User: The target is a DUF3788 domain-containing protein from Bacteroidota, possibly just one domain of it: MDDISVFTDKTIIPDEETLSSGIGDTYPLWNDIKSYVYEHYPKATEEWKYPGAKYGWSFRVKDKKRVIIYLLPRENYFLAAMVFSPKATEMVLESPITDIIKDELRAARPYAEGRGIRIPVKNQKDVKDIKLLIDIKLAH

The starting design is a 68-residue minibinder: MEELLYEMINDVFGVILLRGSPTEEQAAFLAEARRLLDSGNASPEEIEAIKRQYERIMRRFANGDDDQ

The two are predicted to dock like this:
Amino acid sequence: MDDISVFTDKTIIPDEETLSSGIGDTYPLWNDIKSYVYEHYPKATEEWKYPGAKYGWSFRVKDKKRVIIYLLPRENYFLAAMVFSPKATEMVLESPITDIIKDELRAARPYAEGRGIRIPVKNQKDVKDIKLLIDIKLAH
Amino acid sequence: MEELLYEMINDVFGVILLRGSPTEEQAAFLAEARRLLDSGNASPEEIEAIKRQYERIMRRFANGDDDQ
């Protein structure tokens, strides 16, 4: 699969029907993750961004200072992406999260604010770890 | 003023996450933006310079030129 959003038309901001059609059966998983953020941080806001044609539309749930989670739509799935501070990185590595995610986090290049990871979300089993990552992100 | 820096930082994070890793220009932007936020005392010249850096980053990304 290409590493590009399924939503490539910069003149059309995705709506729920378009999103559902694009990410298919993972649409309930996207909503589950988004709802989890709002349940634990009700003051969050959300937005779609189109930084360029190479990657297309991406989505984020944020507060005034930081993005809590980025959701990157793909054809019949999506990526959950997050940036973790050095302290939050330590917490993730000490947590019971799958080693695949820990290994990706260890391998990621650090930059001034921390390091980022991207996690494919294709079925329900992928959501549990993302919720744990959200807990760590919100705590730190 | 701080809101502008946060918004630029969040946009560049988004670009880095879409790429998978930062370019040197993107990493340098984040370091400078953090420095300006931590100082609480960025000059108008410093703010203008980092805005130009941000605009270059986003323009290159929009044009597909950030791999070069």
């Amino acid at each position: 699969m290409d590493d590009i959003s399924v939503f490539t038309d910069k003149t059309i901001i995705p709506d729920e029907e378009t999103l559902s059609s694009g990410i298919g059966d993972t649409y309930p998983l996207w909503n589950d993750i988004k709802s989890y953020v709002y349940e634990h941080y009700p003051k969050a806001t959300e937005e779609w961004k189109y930084p360029g044609a190479k990657y297309g539309w991406s989505f984020r749930v944020k507060d005034k200072k930081r993005v809590i989670i980025y959701l990157l739509p793909r054809e019949n799935y999506f990526l959950a992406a997050m940036v973790f501070s050095p302290k939050a990185t330590e917490m993730v590595l000490e947590s019971p999260i799958t080693d695949i995610i820990k290994d990706e986090l260890r391998a990621a290049r650090p930059y001034a604010e921390g390091r980022g990871i991207r996690i494919p979300v294709k079925n329900q089993k992928d959501v549990k770890d993302i919720k744990l990552l959200i807990d760590i992100k919100l705590a730190h | 003023m701080e809101e502008l820096l946060y918004e630029m930082i969040n946009d560049v994070f988004g670009v880095i996450l879409l790429r998978g890793s930062p370019t040197e220009e993107q990493a340098a932007f984040l370091a400078e933006a953090r420095r300006l936020l931590d100082s609480g005392n960025a000059s108008p010249e410093e703010i203008e310079a980092i805005k130009r850096q941000y605009e270059r980053i986003m323009r290159r990304f929009a044009n597909g030129d950030d791999d070069q």

What does the site look like?

Model: The target offers strands bearing Tyr70, Leu72, Ala81 and Val83, flanked by loops carrying Tyr55 and Tyr111. Many positive side chains surround them, including Lys49, Arg60, Lys65, Arg109 and Arg118. The binder lays its first helix across this surface, with further contacts from its loops and other two helices. All structures and effects on binding here are computed predictions, not laboratory measurements.

User: What happens on changing the binder's Tyr6 to Met? It sits in the first helix, against the target's Lys65.

Model: Predicted binding is about the same, so the starting design stays. Met keeps that contact and reaches the target's Arg66, while a few contacts elsewhere lapse. The aromatic ring seems dispensable here.

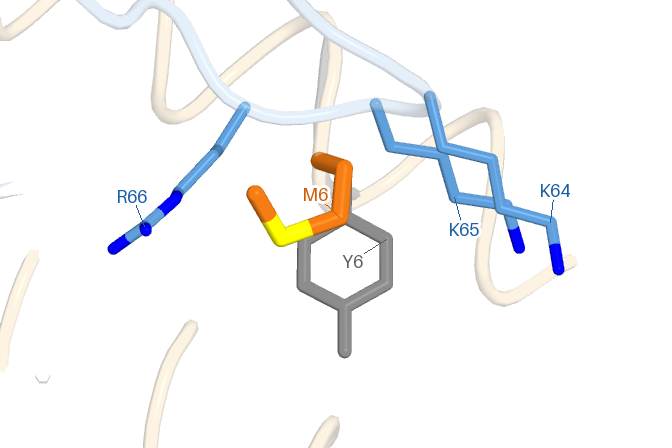
Tyr6 to Met near the target's Lys65 and Arg66, with the old side chain gray, the new one orange and target residues blue. Each close-up shows one of several predicted models, with close polar atoms joined by dashes; the text goes by what most predictions agree on, which may be fewer bonds.

User: And Leu18 to Ala? This first-helix leucine touches the target's Tyr55 and Leu72, and its backbone hydrogen-bonds to Arg118.

Model: The variant is a better predicted binder and becomes the best design so far. Ala only grazes those residues, but new contacts appear elsewhere: binder Glu2 with target Lys65, Ile9 with target Glu113, and Ala27 with target Tyr111. Perhaps the smaller side chain lets the binder settle more comfortably.

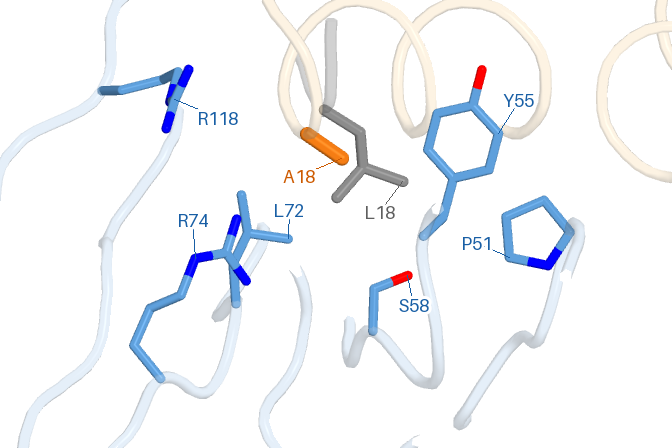
Leu18 to Ala beside the target's Tyr55, Leu72 and Arg118.

User: With Ala18 carried forward, what about Leu17 to Phe? Leu17 meets the target's Tyr70, Ala81 and Gly116, with a backbone hydrogen bond to Arg118.

Model: The calculation has no real preference, so Leu stays. Phe retains those contacts and adds the target's Met82, Val83 and more of Arg118. There appears to be room for a ring, but no reward for it.

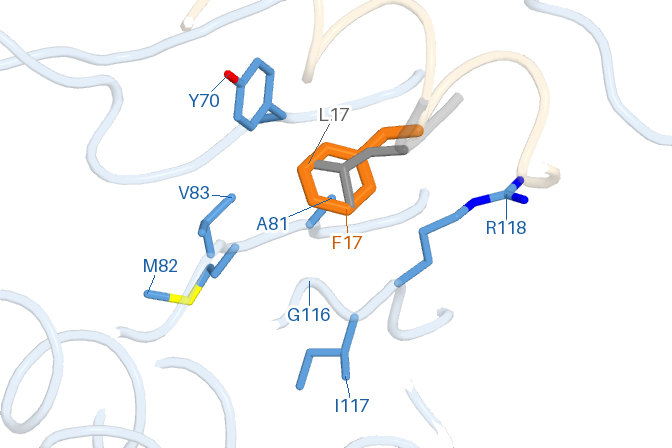
Leu17 to Phe among the target's Tyr70, Ala81, Met82 and Val83.

User: The binder's own Arg60, in the third helix, has no lasting contact with the target. What does Arg60 to Lys do?

Model: It leaves the prediction essentially unchanged and is not kept. Lys also stays clear of the target and preserves the charge, which probably explains the indifference.

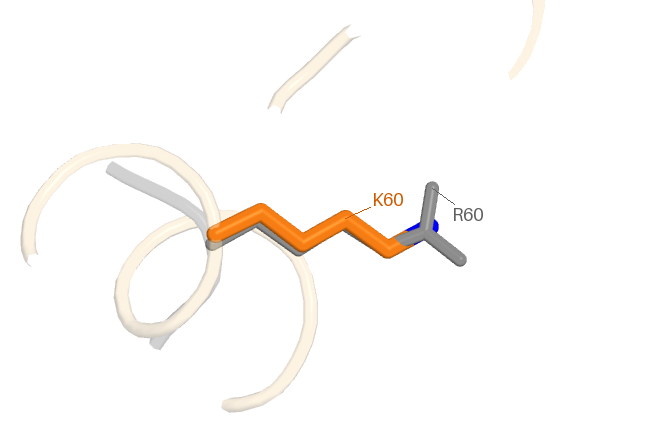
The binder's Arg60 to Lys, with no target residue close enough to show.

User: How does Asn10 to Val fare? In the first helix, Asn10 hydrogen-bonds to the backbone of the target's Lys65 and Val67 and lies against Arg66.

Model: It is disfavored by the calculation. Val touches the target's Arg60, Lys62, Arg66 and Val67, and a backbone hydrogen bond to Tyr70 survives. However, it has no amide to bond with the target's backbone, which is the likely cost.

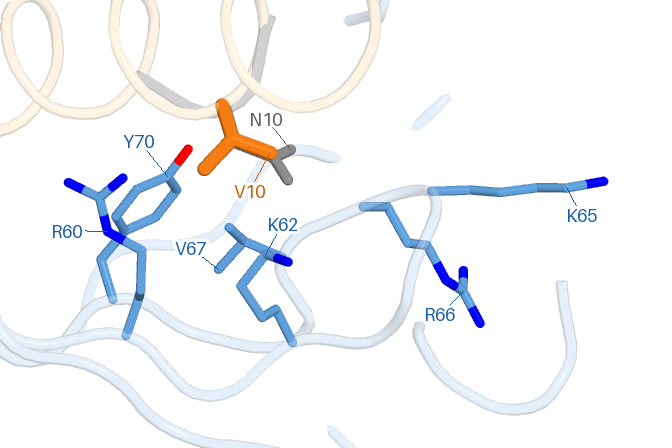
Asn10 to Val by the target's Lys65, Arg66, Val67 and Tyr70.

User: What about Phe13 to Tyr? This first-helix ring rests against the target's Val83, Tyr111 and Glu113.

Model: That gives a poorer predicted binder than the best design so far. Tyr gains the target's Tyr70 but loses Glu113. The hydroxyl may be too long or too polar an addition for this largely nonpolar spot.

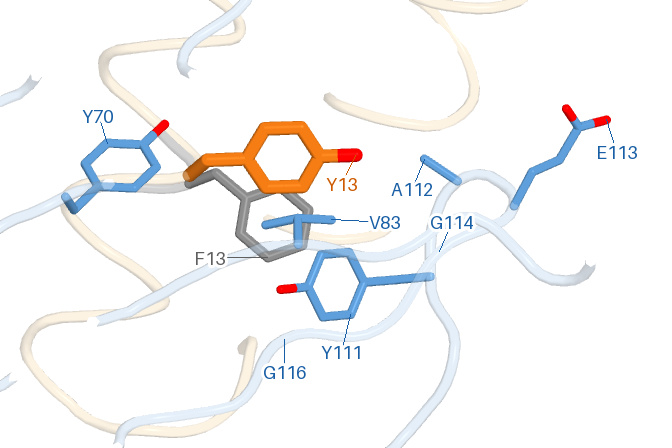
Phe13 to Tyr among the target's Tyr70, Val83, Tyr111 and Glu113.

User: And Asn10 to Pro, replacing the amide that bonds to the target's Lys65 and Val67?

Model: The calculation disfavors it. Pro touches the target's Val67 and makes backbone hydrogen bonds to Arg60 and Tyr70, but like Val it loses the amide's bonds. That shared loss suggests they matter, and proline may also strain the helix.

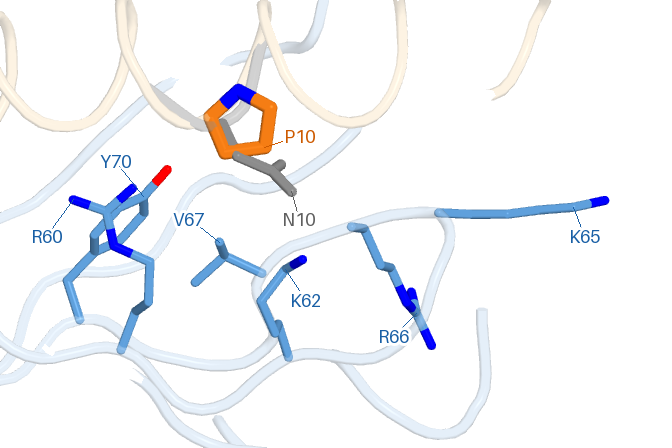
Asn10 to Pro near the target's Arg60, Lys65, Val67 and Tyr70.

User: Glu3, early in the first helix, only brushes the target's Lys64. Does Glu3 to Asn matter?

Model: Predicted binding is much the same, and Glu stays. Asn makes no persistent contact, so this position on the rim probably contributes little.

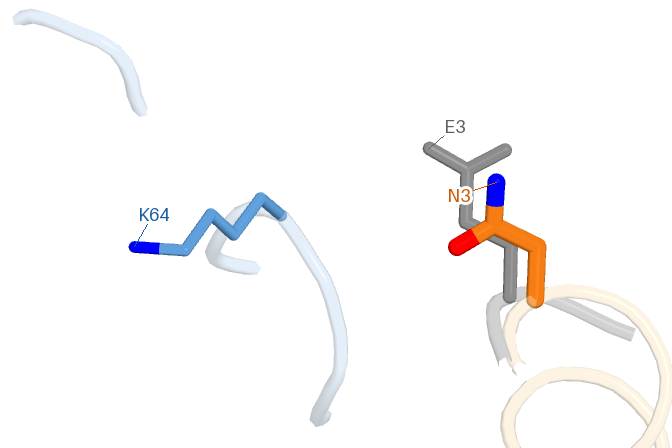
Glu3 to Asn near the target's Lys64.

User: What of Asp11 to Trp? From the first helix, Asp11 forms salt bridges with the target's Lys49 and Arg60.

Model: This variant is a far poorer predicted binder. Trp lies against the target's Lys49, Tyr50 and Pro51, but the salt bridges are gone. A bulky neutral ring presumably cannot replace a small carboxylate between positive side chains.

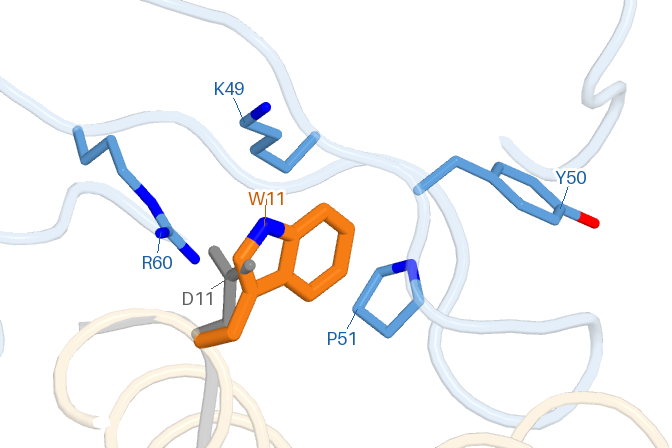
Asp11 to Trp beside the target's Lys49, Tyr50, Pro51 and Arg60.

User: Arg19 ends the first helix and leans on the target's Tyr55. How does Arg19 to Gln compare?

Model: It is disfavored by the calculation. Gln still touches Tyr55 and even hydrogen-bonds to it, while contacts elsewhere are both gained and lost. The contacts give no clear explanation, though arginine's positive charge may suit the aromatic ring.

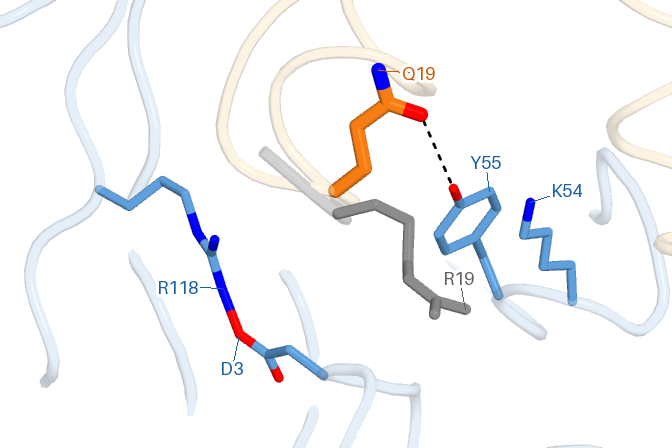
Arg19 to Gln near the target's Asp3, Lys54 and Tyr55.

User: And Gly20 to Trp, in the following loop, where glycine just skims the target's Arg118?

Model: The result is a poorer predicted binder, although Trp gains contact with the target's Ile117 and Arg118. Glycine permits backbone angles that other residues resist, so the loop may need its flexibility or small size.

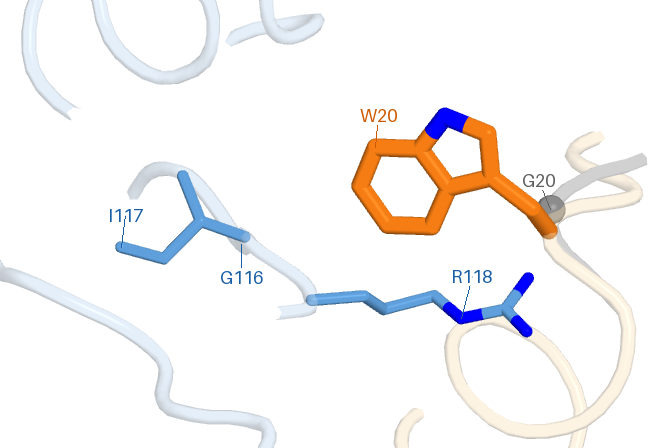
Gly20 to Trp by the target's Gly116, Ile117 and Arg118.

User: In the second helix, Leu30 touches the target's Tyr111. What follows from Leu30 to Val?

Model: The calculation disfavors the edit. Val meets the target's Ala112 instead, and binder Ala27 also loses Tyr111. The shorter side chain probably cannot reach the ring, and valine suits helices less well.

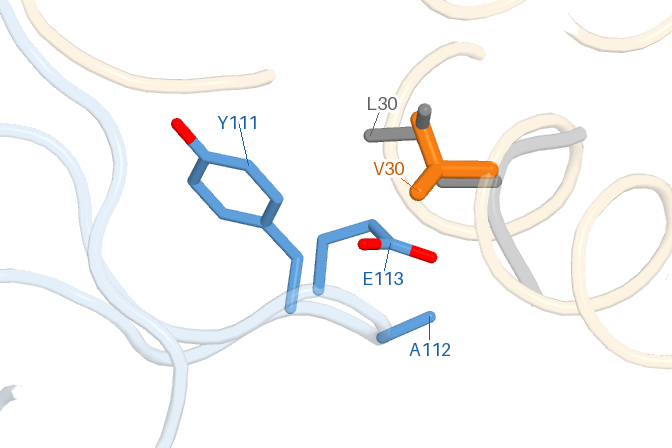
Leu30 to Val beside the target's Tyr111 and Ala112.

User: What about Pro22 to Val? This loop residue also sits against the target's Tyr111.

Model: It is neither favored nor disfavored, so Pro remains. Val keeps Tyr111 and adds contact and a backbone hydrogen bond with the target's Arg109. Losses elsewhere may offset those gains.

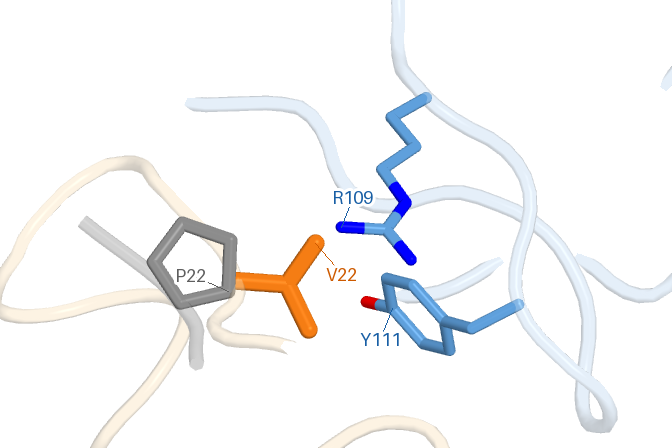
Pro22 to Val next to the target's Arg109 and Tyr111.

User: How about Leu17 to Ile, where leucine meets the target's Tyr70, Ala81 and Gly116?

Model: The calculation strongly disfavors it. Ile keeps the target's Tyr70 and Ala81 and touches Leu72 and Arg118, but loses Gly116. The contacts that came with Ala18 also vanish. Since Phe is tolerated, the likely trouble is shape: Ile branches right beside the backbone, which may shift the helix.

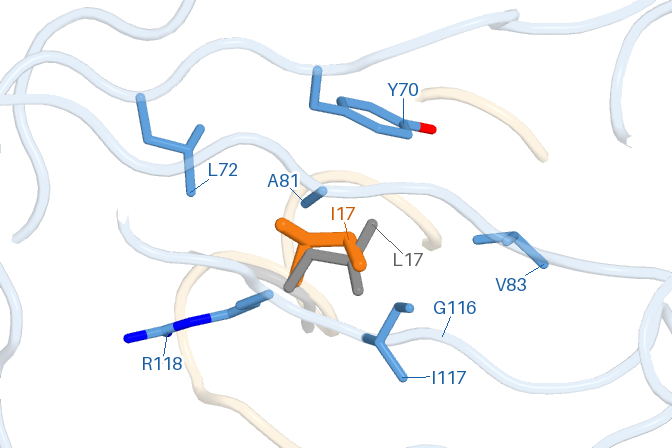
Leu17 to Ile among the target's Tyr70, Leu72, Ala81, Gly116 and Arg118.

User: And Arg19 to Ile, at the position leaning on the target's Tyr55?

Model: It makes a poorer predicted binder. Ile still touches Tyr55, as Gln does, so that contact alone seems insufficient. Both lack arginine's length and charge, either of which could matter.

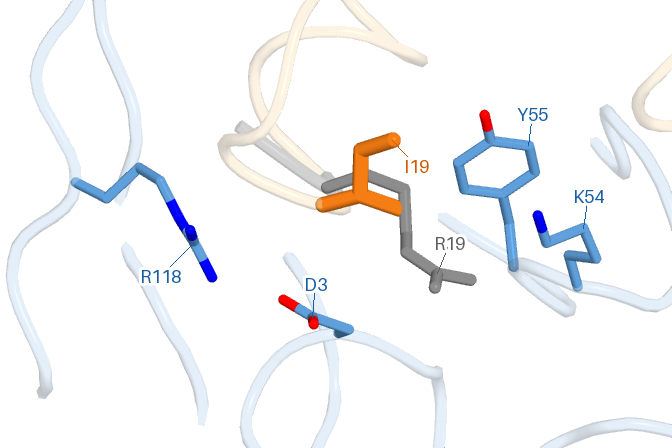
Arg19 to Ile near the target's Asp3, Lys54 and Tyr55.

User: What does Phe13 to Leu do, where the ring meets the target's Val83, Tyr111 and Glu113?

Model: It is favored by the calculation and becomes the best design so far. Leu keeps the same partners, while binder Leu17 regains the target's Val83 and Pro22 regains its backbone hydrogen bond to Arg109. Given the result with Tyr, a compact nonpolar side chain seems to fit best.

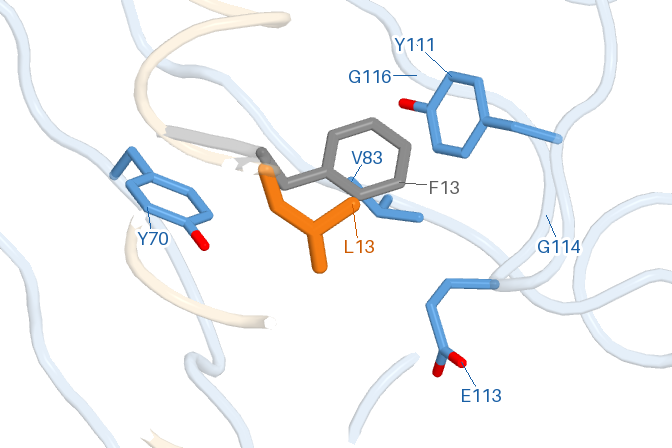
Phe13 to Leu among the target's Val83, Tyr111 and Glu113.

User: Which design comes out best overall?

Model: The one combining Leu18 to Ala with Phe13 to Leu. It is a far better predicted binder than the start, and its interface is modelled with confidence: MEELLYEMINDVLGVILARGSPTEEQAAFLAEARRLLDSGNASPEEIEAIKRQYERIMRRFANGDDDQ

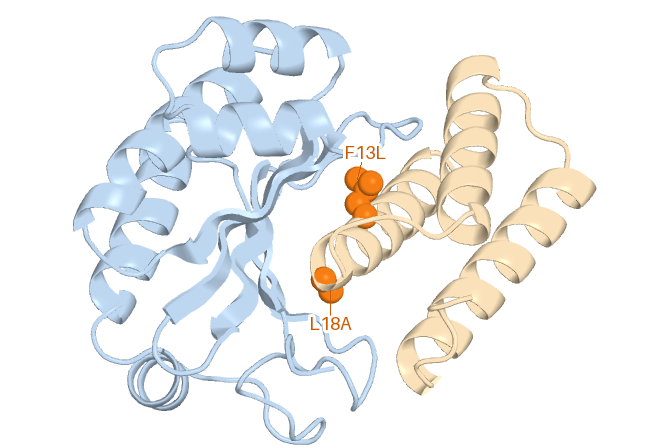
The final complex, with the target pale blue, the binder pale orange and the changed side chains, Leu13 and Ala18, as orange spheres.

User: So what does this target want from a binder?

Model: The predictions favor a first helix with polar anchors and modestly sized nonpolar side chains. Binder Asn10 supplies an amide for the target's backbone, and Asp11 a negative charge for the target's Lys49 and Arg60. Leu13 and Leu17 cover the patch around the target's Val83, with Phe tolerated at 17, while small Ala is preferred to Leu at 18. Beyond these, the predictions favor keeping Arg19 against the target's Tyr55, Gly20 in the loop and Leu30 against the target's Tyr111. Binder positions 3, 6, 22 and 60 accept the substitutions tried.

The calculation argues most strongly against Trp at 11 and Ile at 17, and also against removing the amide at 10 or placing Tyr at 13. Extra contacts alone do not improve predicted binding here; shape and polar pairing appear to count for more.